# A Loop Glutamate and Its Neighbors: Designing a Binder for a Dehalogenase

Let's start with one glutamate. It sits on a loop of the target, an acidic side chain in a neighborhood rich in lysine and arginine, so a binder here has to offer positive charge in one place and negative charge in most others. The target is 2-haloalkanoic acid dehalogenase from Staphylococcus, and the binder is a small helical protein of 85 residues.

Everything you hear about structure or binding comes from a structure prediction model; no assay has tested any of it.

Target sequence: MYKVIVFDAYGTLFDTLSVKEKLNEFAGDKSEAVSKLWRNTQLKHTFLRQVMERYIPFDDITKQALEYALEQSKVPYNHQDINTIFDEYLKLNVFKEVPNALKSLMDLQKKLSVFSNGNMDMLDPVIENVGISDKLDSIISANDIKQYKPSPASYALILKYYPVKRDEVLFVSSNTWDITGAANFGFDTAWVNRNQNLFDKNGALPKITVQDLDELVHWLKLN

Starting binder sequence: MSEFEEAMFESFSKKIERVKITHPEISPEKLDELREALKNALNNPEKIEEVKKLKKEILGSVGSTQVEQLELMLDLMEETIEREQ

Co-folded model of the target and the binder:
Amino acid sequence: MYKVIVFDAYGTLFDTLSVKEKLNEFAGDKSEAVSKLWRNTQLKHTFLRQVMERYIPFDDITKQALEYALEQSKVPYNHQDINTIFDEYLKLNVFKEVPNALKSLMDLQKKLSVFSNGNMDMLDPVIENVGISDKLDSIISANDIKQYKPSPASYALILKYYPVKRDEVLFVSSNTWDITGAANFGFDTAWVNRNQNLFDKNGALPKITVQDLDELVHWLKLN
Amino acid sequence: MSEFEEAMFESFSKKIERVKITHPEISPEKLDELREALKNALNNPEKIEEVKKLKKEILGSVGSTQVEQLELMLDLMEETIEREQ
Repeated sequence: MYKVIVFDAYGTLFDTLSVKEKLNEFAGDKSEAVSKLWRNTQLKHTFLRQVMERYIPFDDITKQALEYALEQSKVPYNHQDINTIFDEYLKLNVFKEVPNALKSLMDLQKKLSVFSNGNMDMLDPVIENVGISDKLDSIISANDIKQYKPSPASYALILKYYPVKRDEVLFVSSNTWDITGAANFGFDTAWVNRNQNLFDKNGALPKITVQDLDELVHWLKLN
Repeated sequence: MSEFEEAMFESFSKKIERVKITHPEISPEKLDELREALKNALNNPEKIEEVKKLKKEILGSVGSTQVEQLELMLDLMEETIEREQ
């Protein structure tokens, strides 16, 4: 029986659609390509910084990846444009089912936490603004140890906050690499597959696959 | 040792081995002493003072990302050790 449910933030709880919409103001018809390159570059740099052991905070990675994505796509910009676009990360919405799903999980007596590569300056504003802070027992950032997911040391932070056994944690993420990392660390995992994607061919598979958090709540009530 | 301490000590030990390679200015024997002192303190919290001494001696003057990461891992384990006292 799980005592703690730990959620990834970006793409799992936080919907990044408003960032893409803000980007349209700067990139026009290139915005979809820039958005994809930005996300892929952000993740690539995050993993490389972990591998090289040359940590910089996630907000810096995010801004540098944006600069790269704009330049590679030949979209002119200045420093203020970077800050304006980046500030949308501080104002994200959650997916529509998230608040009710978190409430239902609290009613099942589960402790709920967020674990993210994002530093607290990125996470706090969103969680407060969308009104879910009263449903979360904690917010855990990889910045606390300056090591990124999917390193085992980063997932170990969860056990510092919750001195439980690894099989008493359910880790929930929309990101396949994060599911694989958490499963390799020893957590049970639920993959949130909102868009009918194929799971990655990179090792450990999720224990549970759901389309959204409502489906996750349903599964936990039956199991 | 708690599940946290076991997992973090495993990661710490691997990082010690990498630091031996990337920081030849630090004695590999001293890094081994730090790891063993930490292992002892994880099992016997009253031995935490040797960890603090070795941390300062070995890591206190080295300013790199890899050493900072090592110190943060150590600090987190020290917090749990001191909580047990």

That glutamate is the target's Glu53. In the starting model, Lys15 and Arg18 on binder helix 1 form salt bridges with it. Elsewhere the charges reverse: binder Glu3 pairs with target Arg166, Glu68 with Lys146, and Glu79 with Lys160. Between them lie nonpolar contacts. Phe4 rests against target Ala156, Leu159 and Lys160, Ala7 meets Phe185, and Leu72 on helix 4 covers Ile145 and Lys146. The starting design is our first current lead.

## 1. E3A and K15R

Both mutations sit on helix 1. The mutant comes out behind the current lead in the prediction, so the lead stays. Glu3 has a salt bridge with target Arg166; Ala3 keeps only slight contact with Leu159, Val164 and Arg166. Arg15 still pairs with Glu53 and adds a hydrogen bond to Gln147. The likelier cost is the lost charge at position 3, though the two mutations are not separated.

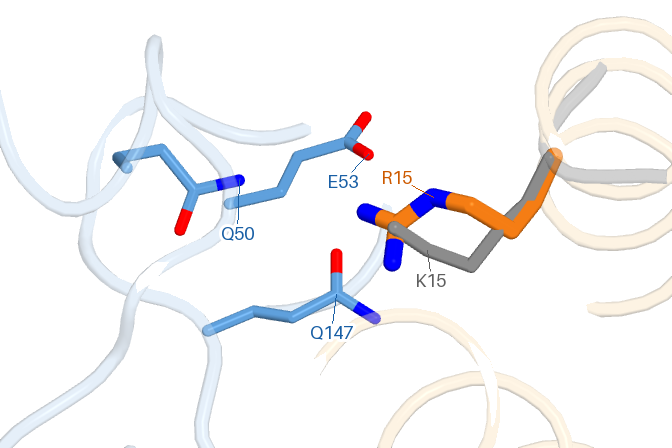
Close-up of K15R, with the old side chain in gray, the new one in orange and target residues Gln50, Glu53 and Gln147 in blue. These views use one predicted model apiece and draw its polar contacts as dashes; the discussion ignores those that don't recur across predictions.

## 2. T22S and K56E

One mutation is on helix 1, the other on helix 3. Predicted binding is stronger, and this mutant becomes the current lead. Neither position has a steady contact with the target before or after the change: T22S trims a small polar side chain, and K56E reverses a charge away from the interface. The contacts don't explain the gain, and we can't say which mutation brings it.

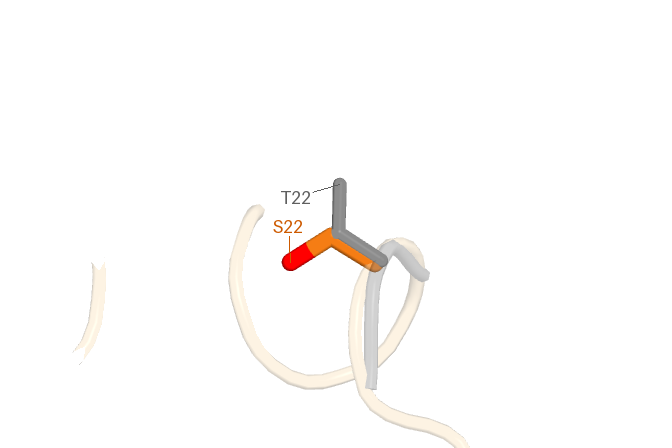
Close-up of T22S, where no target residue is close enough to be drawn.

## 3. S11A and G63K

Here a helix 1 serine loses its hydroxyl, and a loop glycine becomes lysine. The pair is predicted to be neutral, and the current lead is kept. Ser11 lies against target Ala153, and Ala11 does the same. Position 63 touches nothing steadily in either version. A plausible reading is that the small nonpolar surface of Ala153 has little use for the hydroxyl.

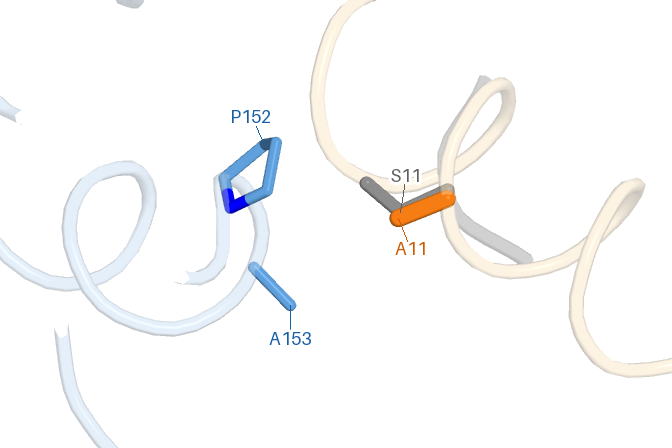
Close-up of S11A, with target residues Pro152 and Ala153.

## 4. D75N, L76T and R83K

All three mutations fall on helix 4. Together they are predicted to improve binding, and the mutant is carried forward as the current lead. Leu76 contacts target Ile145 and Lys160; Thr76 keeps only Lys160. Met8 and Met73 also lose their contacts with Ile145. Position 75 has no steady contact either way. Arg83, however, places a positive charge near Lys160, and Lys83 no longer does. Easing that repulsion may help, but the mutations arrive together, and the lost contacts would not have suggested a gain.

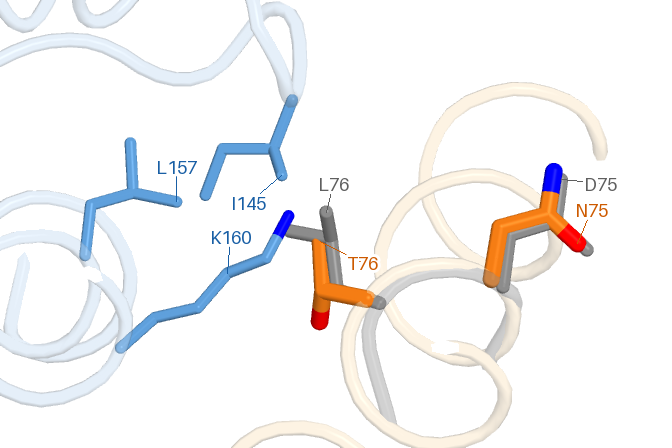
Close-up of L76T and D75N, with target residues Ile145, Leu157 and Lys160.

## 5. K15R and M73N

K15R returns, now on the newer background and paired with a helix 4 mutation. Predicted affinity decreases sharply, and the current lead stands. The model no longer settles on a way to dock the binder, so there are no new contacts to read. Before the change, Lys15 pairs with target Glu53, while Met73 has only marginal contact with Ile145, Gln147 and Ala153. Arginine keeps the positive charge, so charge alone doesn't account for the drop. Asn73 is more polar than methionine and may suit this nonpolar edge less well.

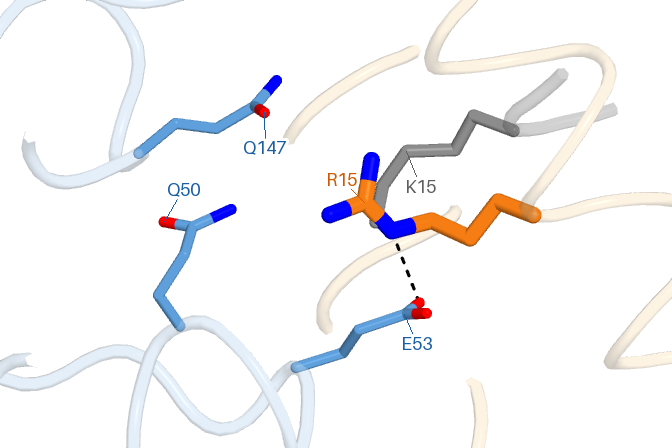
Close-up of K15R, with target residues Gln50, Glu53 and Gln147.

## 6. E3M, R18Q and T65R

This mutant changes two helix 1 positions and the start of the helix 4 contact surface. It is predicted to be strongly deleterious, and we keep the current lead. In that lead, Glu3 touches target Lys165 and pairs with Arg166, Arg18 pairs with Glu53, and Thr65 rests on Arg54 and Tyr55. The mutant gives no dependable docked arrangement. E3M and R18Q each remove a charge that has an opposite partner, which probably contributes, but the three mutations can't be told apart.

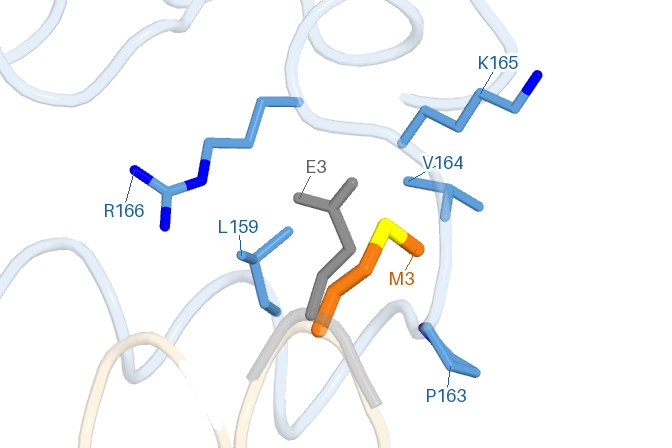
Close-up of E3M, with target residues Leu159, Pro163, Val164, Lys165 and Arg166.

## 7. E3R, F4L and A7L

Three mutations now crowd the first turns of helix 1. The mutant comes out far behind in the prediction, and the current lead is unchanged. The lead's Glu3 pairs with target Arg166, its Phe4 covers Ala156, Leu159 and Lys160, and its Ala7 meets Phe185. None of this survives in a pose the model trusts. Arg3 would bring positive charge toward Lys165 and Arg166, a likely source of repulsion, though F4L and A7L may share the blame.

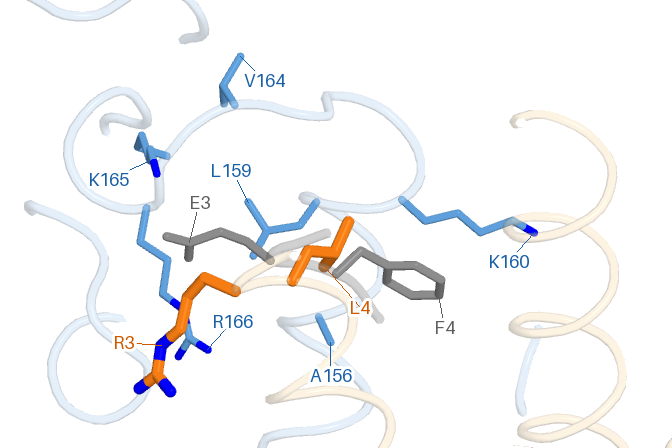
Close-up of F4L and E3R, the mutant laid onto the earlier design's pose, with target residues Ala156, Leu159, Lys160, Val164, Lys165 and Arg166.

## 8. L72E

Now a single mutation, in the middle of helix 4. Predicted binding is much weaker, and the current lead holds. Leu72 lies against target Ile145 and Lys146. With Glu72, the model can't place the binder reliably. You might hope that glutamate would pair with Lys146, but any such benefit is evidently not enough. The probable problem is a charged side chain where a nonpolar one had covered Ile145.

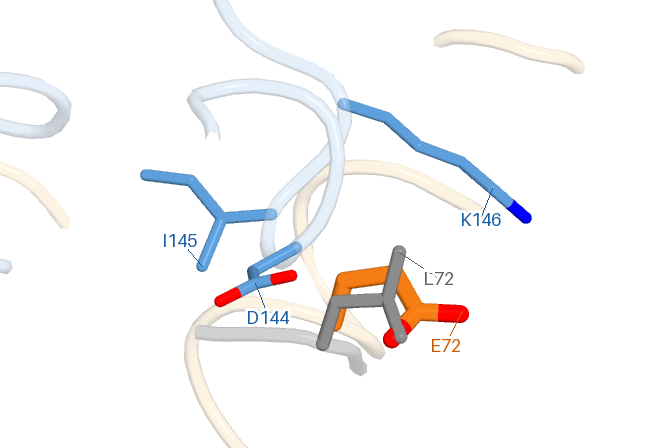
Close-up of L72E, with target residues Asp144, Ile145 and Lys146.

## 9. A7I, T65D and E79R

This mutant touches helix 1 once and helix 4 twice. The set is predicted to impair binding severely, so the current lead remains. Before the change, Ala7 contacts target Phe185, Thr65 contacts Arg54 and Tyr55, and Glu79 forms a salt bridge with Lys160. Afterward the docking is too uncertain to list contacts. E79R sets positive against positive at Lys160, a reasonable suspect, but nothing here isolates it.

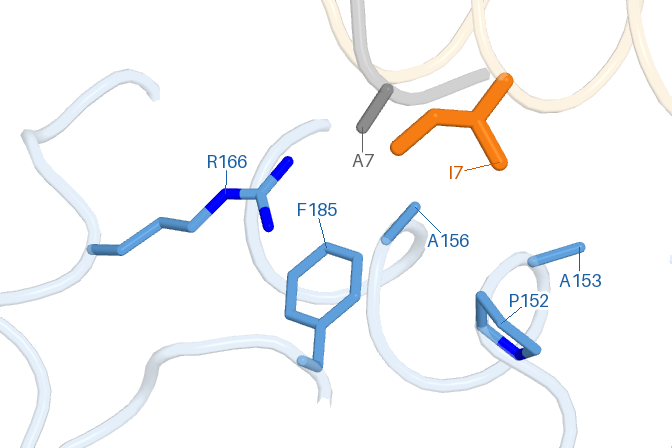
Close-up of A7I, with target residues Pro152, Ala153, Ala156, Arg166 and Phe185.

## 10. T65I

Position 65 on helix 4 is changed again, this time alone. The mutation is predicted to be beneficial, and the mutant becomes the current lead. Thr65 contacts target Arg54 and Tyr55; Ile65 keeps Tyr55 and gives up Arg54. Next door, Gln66 gains a hydrogen bond to the backbone of Glu53. Isoleucine is larger and less polar than threonine, which probably suits the aromatic face of Tyr55.

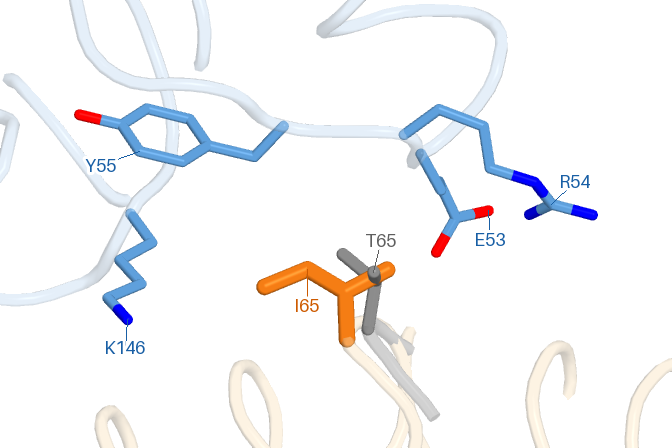
Close-up of T65I, with target residues Glu53, Arg54, Tyr55 and Lys146.

## 11. Q69F

One helix 4 glutamine becomes phenylalanine. Predicted affinity falls by a large margin, and the current lead stays in place. Gln69 hydrogen-bonds to the backbone of target Lys146 and also contacts Lys146 and Gln147. With Phe69, the predicted complex loses its definition. The likely trouble is that a compact amide gives way to a bulky ring.

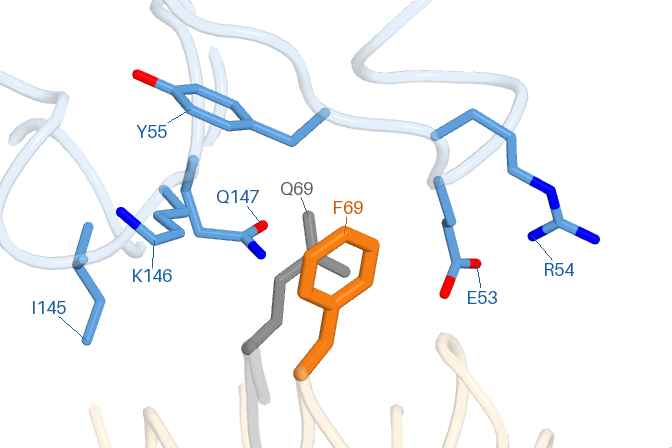
Close-up of Q69F, with target residues Glu53, Arg54, Tyr55, Ile145, Lys146 and Gln147.

## 12. M8R and L72D

Here a charge enters each of the two contacting helices. The mutant falls well behind the current lead in the prediction and is set aside. Met8 contacts target Ala153, and Leu72 contacts Ile145 and Lys146. Once both are charged, the model finds no placement it can stand behind. Nonpolar surface facing charged side chains is a fair explanation, and it agrees with L72E, but M8R is not tested by itself.

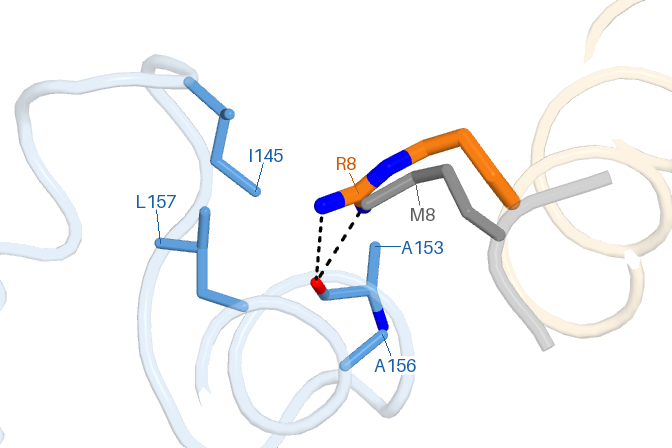
Close-up of M8R, with target residues Ile145, Ala153, Ala156 and Leu157.

## 13. Q66E

This is a single mutation on helix 4 that swaps an amide for an acid of nearly the same size. It is predicted to be strongly deleterious, and the current lead is retained. This time the contacts can be read. Gln66 hydrogen-bonds to the backbone of target Glu53; Glu66 gives that up and forms a salt bridge with Arg54, while Ile65 regains contact with Arg54. On paper that looks like a fair trade. The probable catch is a second negative charge beside Glu53.

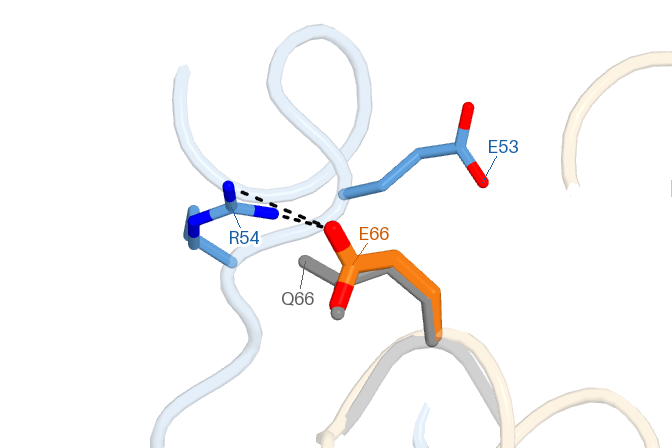
Close-up of Q66E, with target residues Glu53 and Arg54.

## 14. F4Q and E68W

One mutation is on helix 1, the other on helix 4. Predicted binding is far weaker, and the current lead goes on. Phe4 covers target Ala156, Leu159 and Lys160, while Glu68 touches Lys146 and forms a salt bridge with it. The mutant has no well-defined interface. It gives up a nonpolar ring on one helix and a matched charge on the other, and either loss could matter.

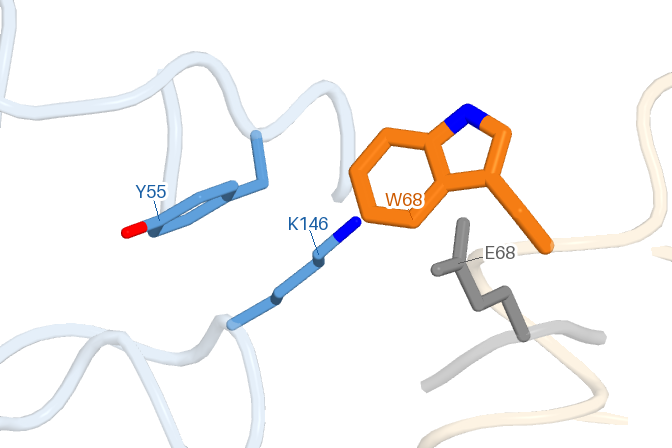
Close-up of E68W, the mutant laid onto the earlier design's pose, with target residues Tyr55 and Lys146.

## 15. F4Y and R18Y

Two tyrosines go onto helix 1. The mutant comes out far behind in the prediction, leaving the current lead as it was. Tyr4 keeps all of Phe4's contacts with target Ala156, Leu159 and Lys160. Tyr18 still touches Glu53 but loses Arg18's salt bridge. That missing positive charge is the clearest difference, although the contacts alone don't account for so large a drop.

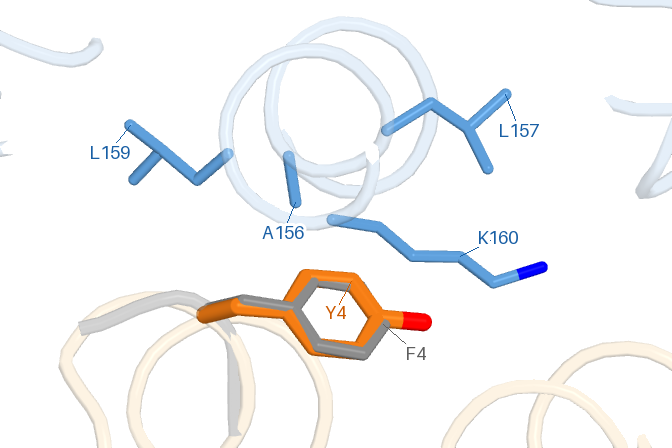
Close-up of F4Y, with target residues Ala156, Leu157, Leu159 and Lys160.

## 16. F4I and T76K

Position 4 changes once more, alongside helix 4 position 76. The pair is predicted to impair binding by a wide margin, and the current lead is kept. Phe4 holds its usual place against Ala156, Leu159 and Lys160, and Thr76 contacts Lys160 as well. The mutant's docking can't be trusted. Lys76 would put like charge next to target Lys160, while F4I removes the ring; both are plausible causes.

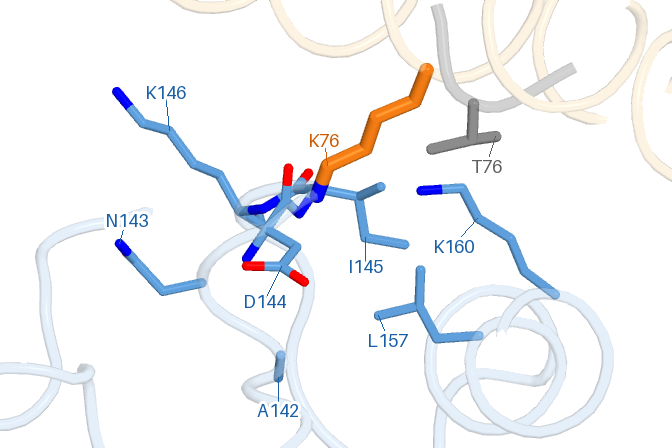
Close-up of T76K, the mutant laid onto the earlier design's pose, with target residues Ala142, Asn143, Asp144, Ile145, Lys146, Leu157 and Lys160.

## 17. Q69Y

Position 69 comes back alone, now as tyrosine. Predicted binding weakens greatly, and the current lead survives. Gln69's hydrogen bond to the backbone of Lys146 and its contacts with Lys146 and Gln147 have no reliable replacement. Tyrosine can hydrogen-bond, unlike phenylalanine, yet it fares poorly too. That points toward the bulk of the ring as the shared difficulty.

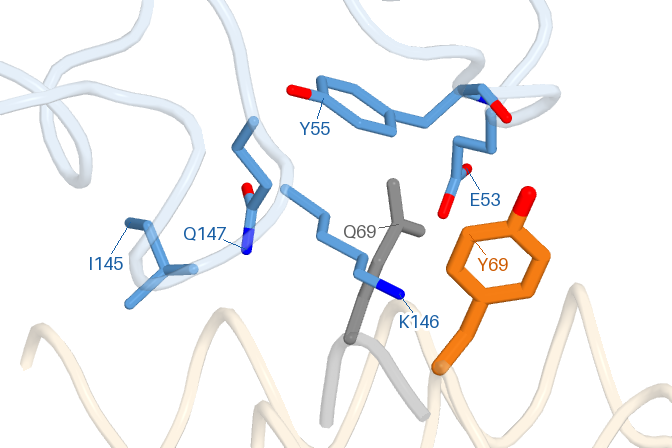
Close-up of Q69Y, the mutant laid onto the earlier design's pose, with target residues Glu53, Tyr55, Ile145, Lys146 and Gln147.

## 18. E3Y, K15E and E68Q

Three charged positions change at once, two on helix 1 and one on helix 4. Predicted affinity decreases heavily, and the current lead is not replaced. Glu3 pairs with target Arg166, Lys15 with Glu53, and Glu68 with Lys146. No confident arrangement remains after the change. Every mutation removes a matched charge, and K15E also sets acid against acid at Glu53, so repulsion probably adds to the loss.

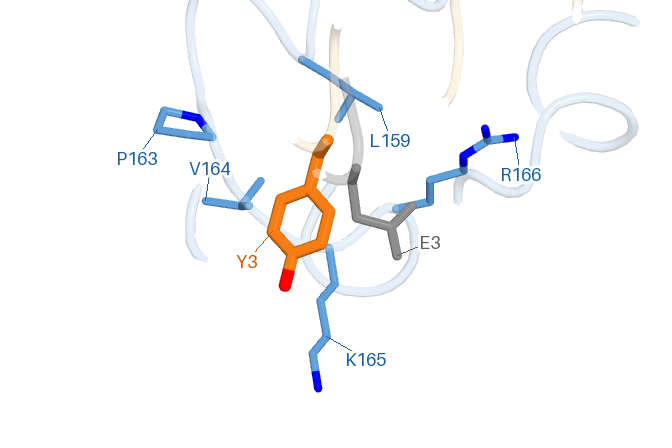
Close-up of E3Y, with target residues Leu159, Pro163, Val164, Lys165 and Arg166.

## Where the Design Ends Up

The best design is the T65I mutant, which also carries T22S, K56E, D75N, L76T and R83K. Its predicted binding is far stronger than the starting design's, and its modelled interface is confident.

Final binder sequence: MSEFEEAMFESFSKKIERVKISHPEISPEKLDELREALKNALNNPEKIEEVKKLKEEILGSVGSIQVEQLELMLNTMEETIEKEQ

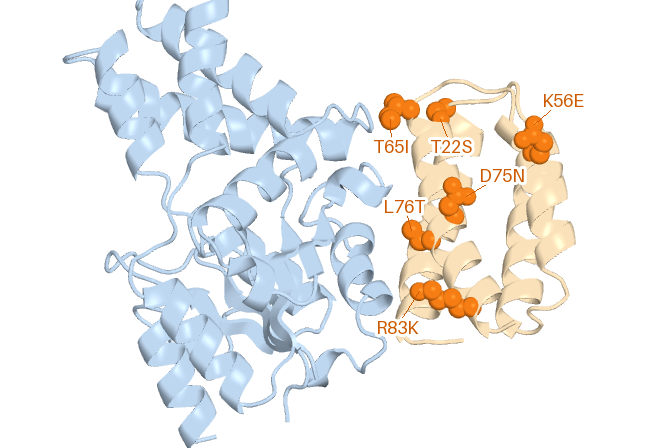
The whole final complex, with the target in pale blue, the binder in pale orange and the side chains that differ from the start as orange spheres.

## What This Target Wants from a Binder

The predictions favor matching charge to place. Near target Glu53 they favor positive side chains, Lys15 and Arg18. Near Arg166, Lys146 and Lys160 they favor acids: Glu3, Glu68 and Glu79. Every replacement tried at these five positions belongs to a losing mutant, but always in company, so the case for each one is suggestive rather than settled. Even K15R, which keeps the charge, appears only in losing pairs.

The firmest lessons come from helix 4, where some mutations stand alone. Position 65 favors isoleucine over threonine beside Tyr55. Position 66 favors neutral glutamine over glutamate near Glu53. Position 69 favors glutamine at the Lys146 backbone, and both aromatic rings tried there do badly. Position 72 favors leucine against Ile145; glutamate fails there alone, and aspartate fails in company.

On helix 1, the predictions favor Phe4 against Ala156, Leu159 and Lys160. Leucine, isoleucine, glutamine and tyrosine all lose there, each alongside other mutations. Small Ala7 beside Phe185 and nonpolar Met8 beside Ala153 also look worth keeping, with the same caution. Position 11 seems tolerant: serine and alanine come out about even.

So the advice is to avoid acids near Glu53, extra positive charge near Lys160 and Arg166, charged side chains over Ile145, and bulky rings at position 69. And keep some humility about the quiet positions: T22S and K56E help in the prediction without touching the target, and the contacts do not tell us why.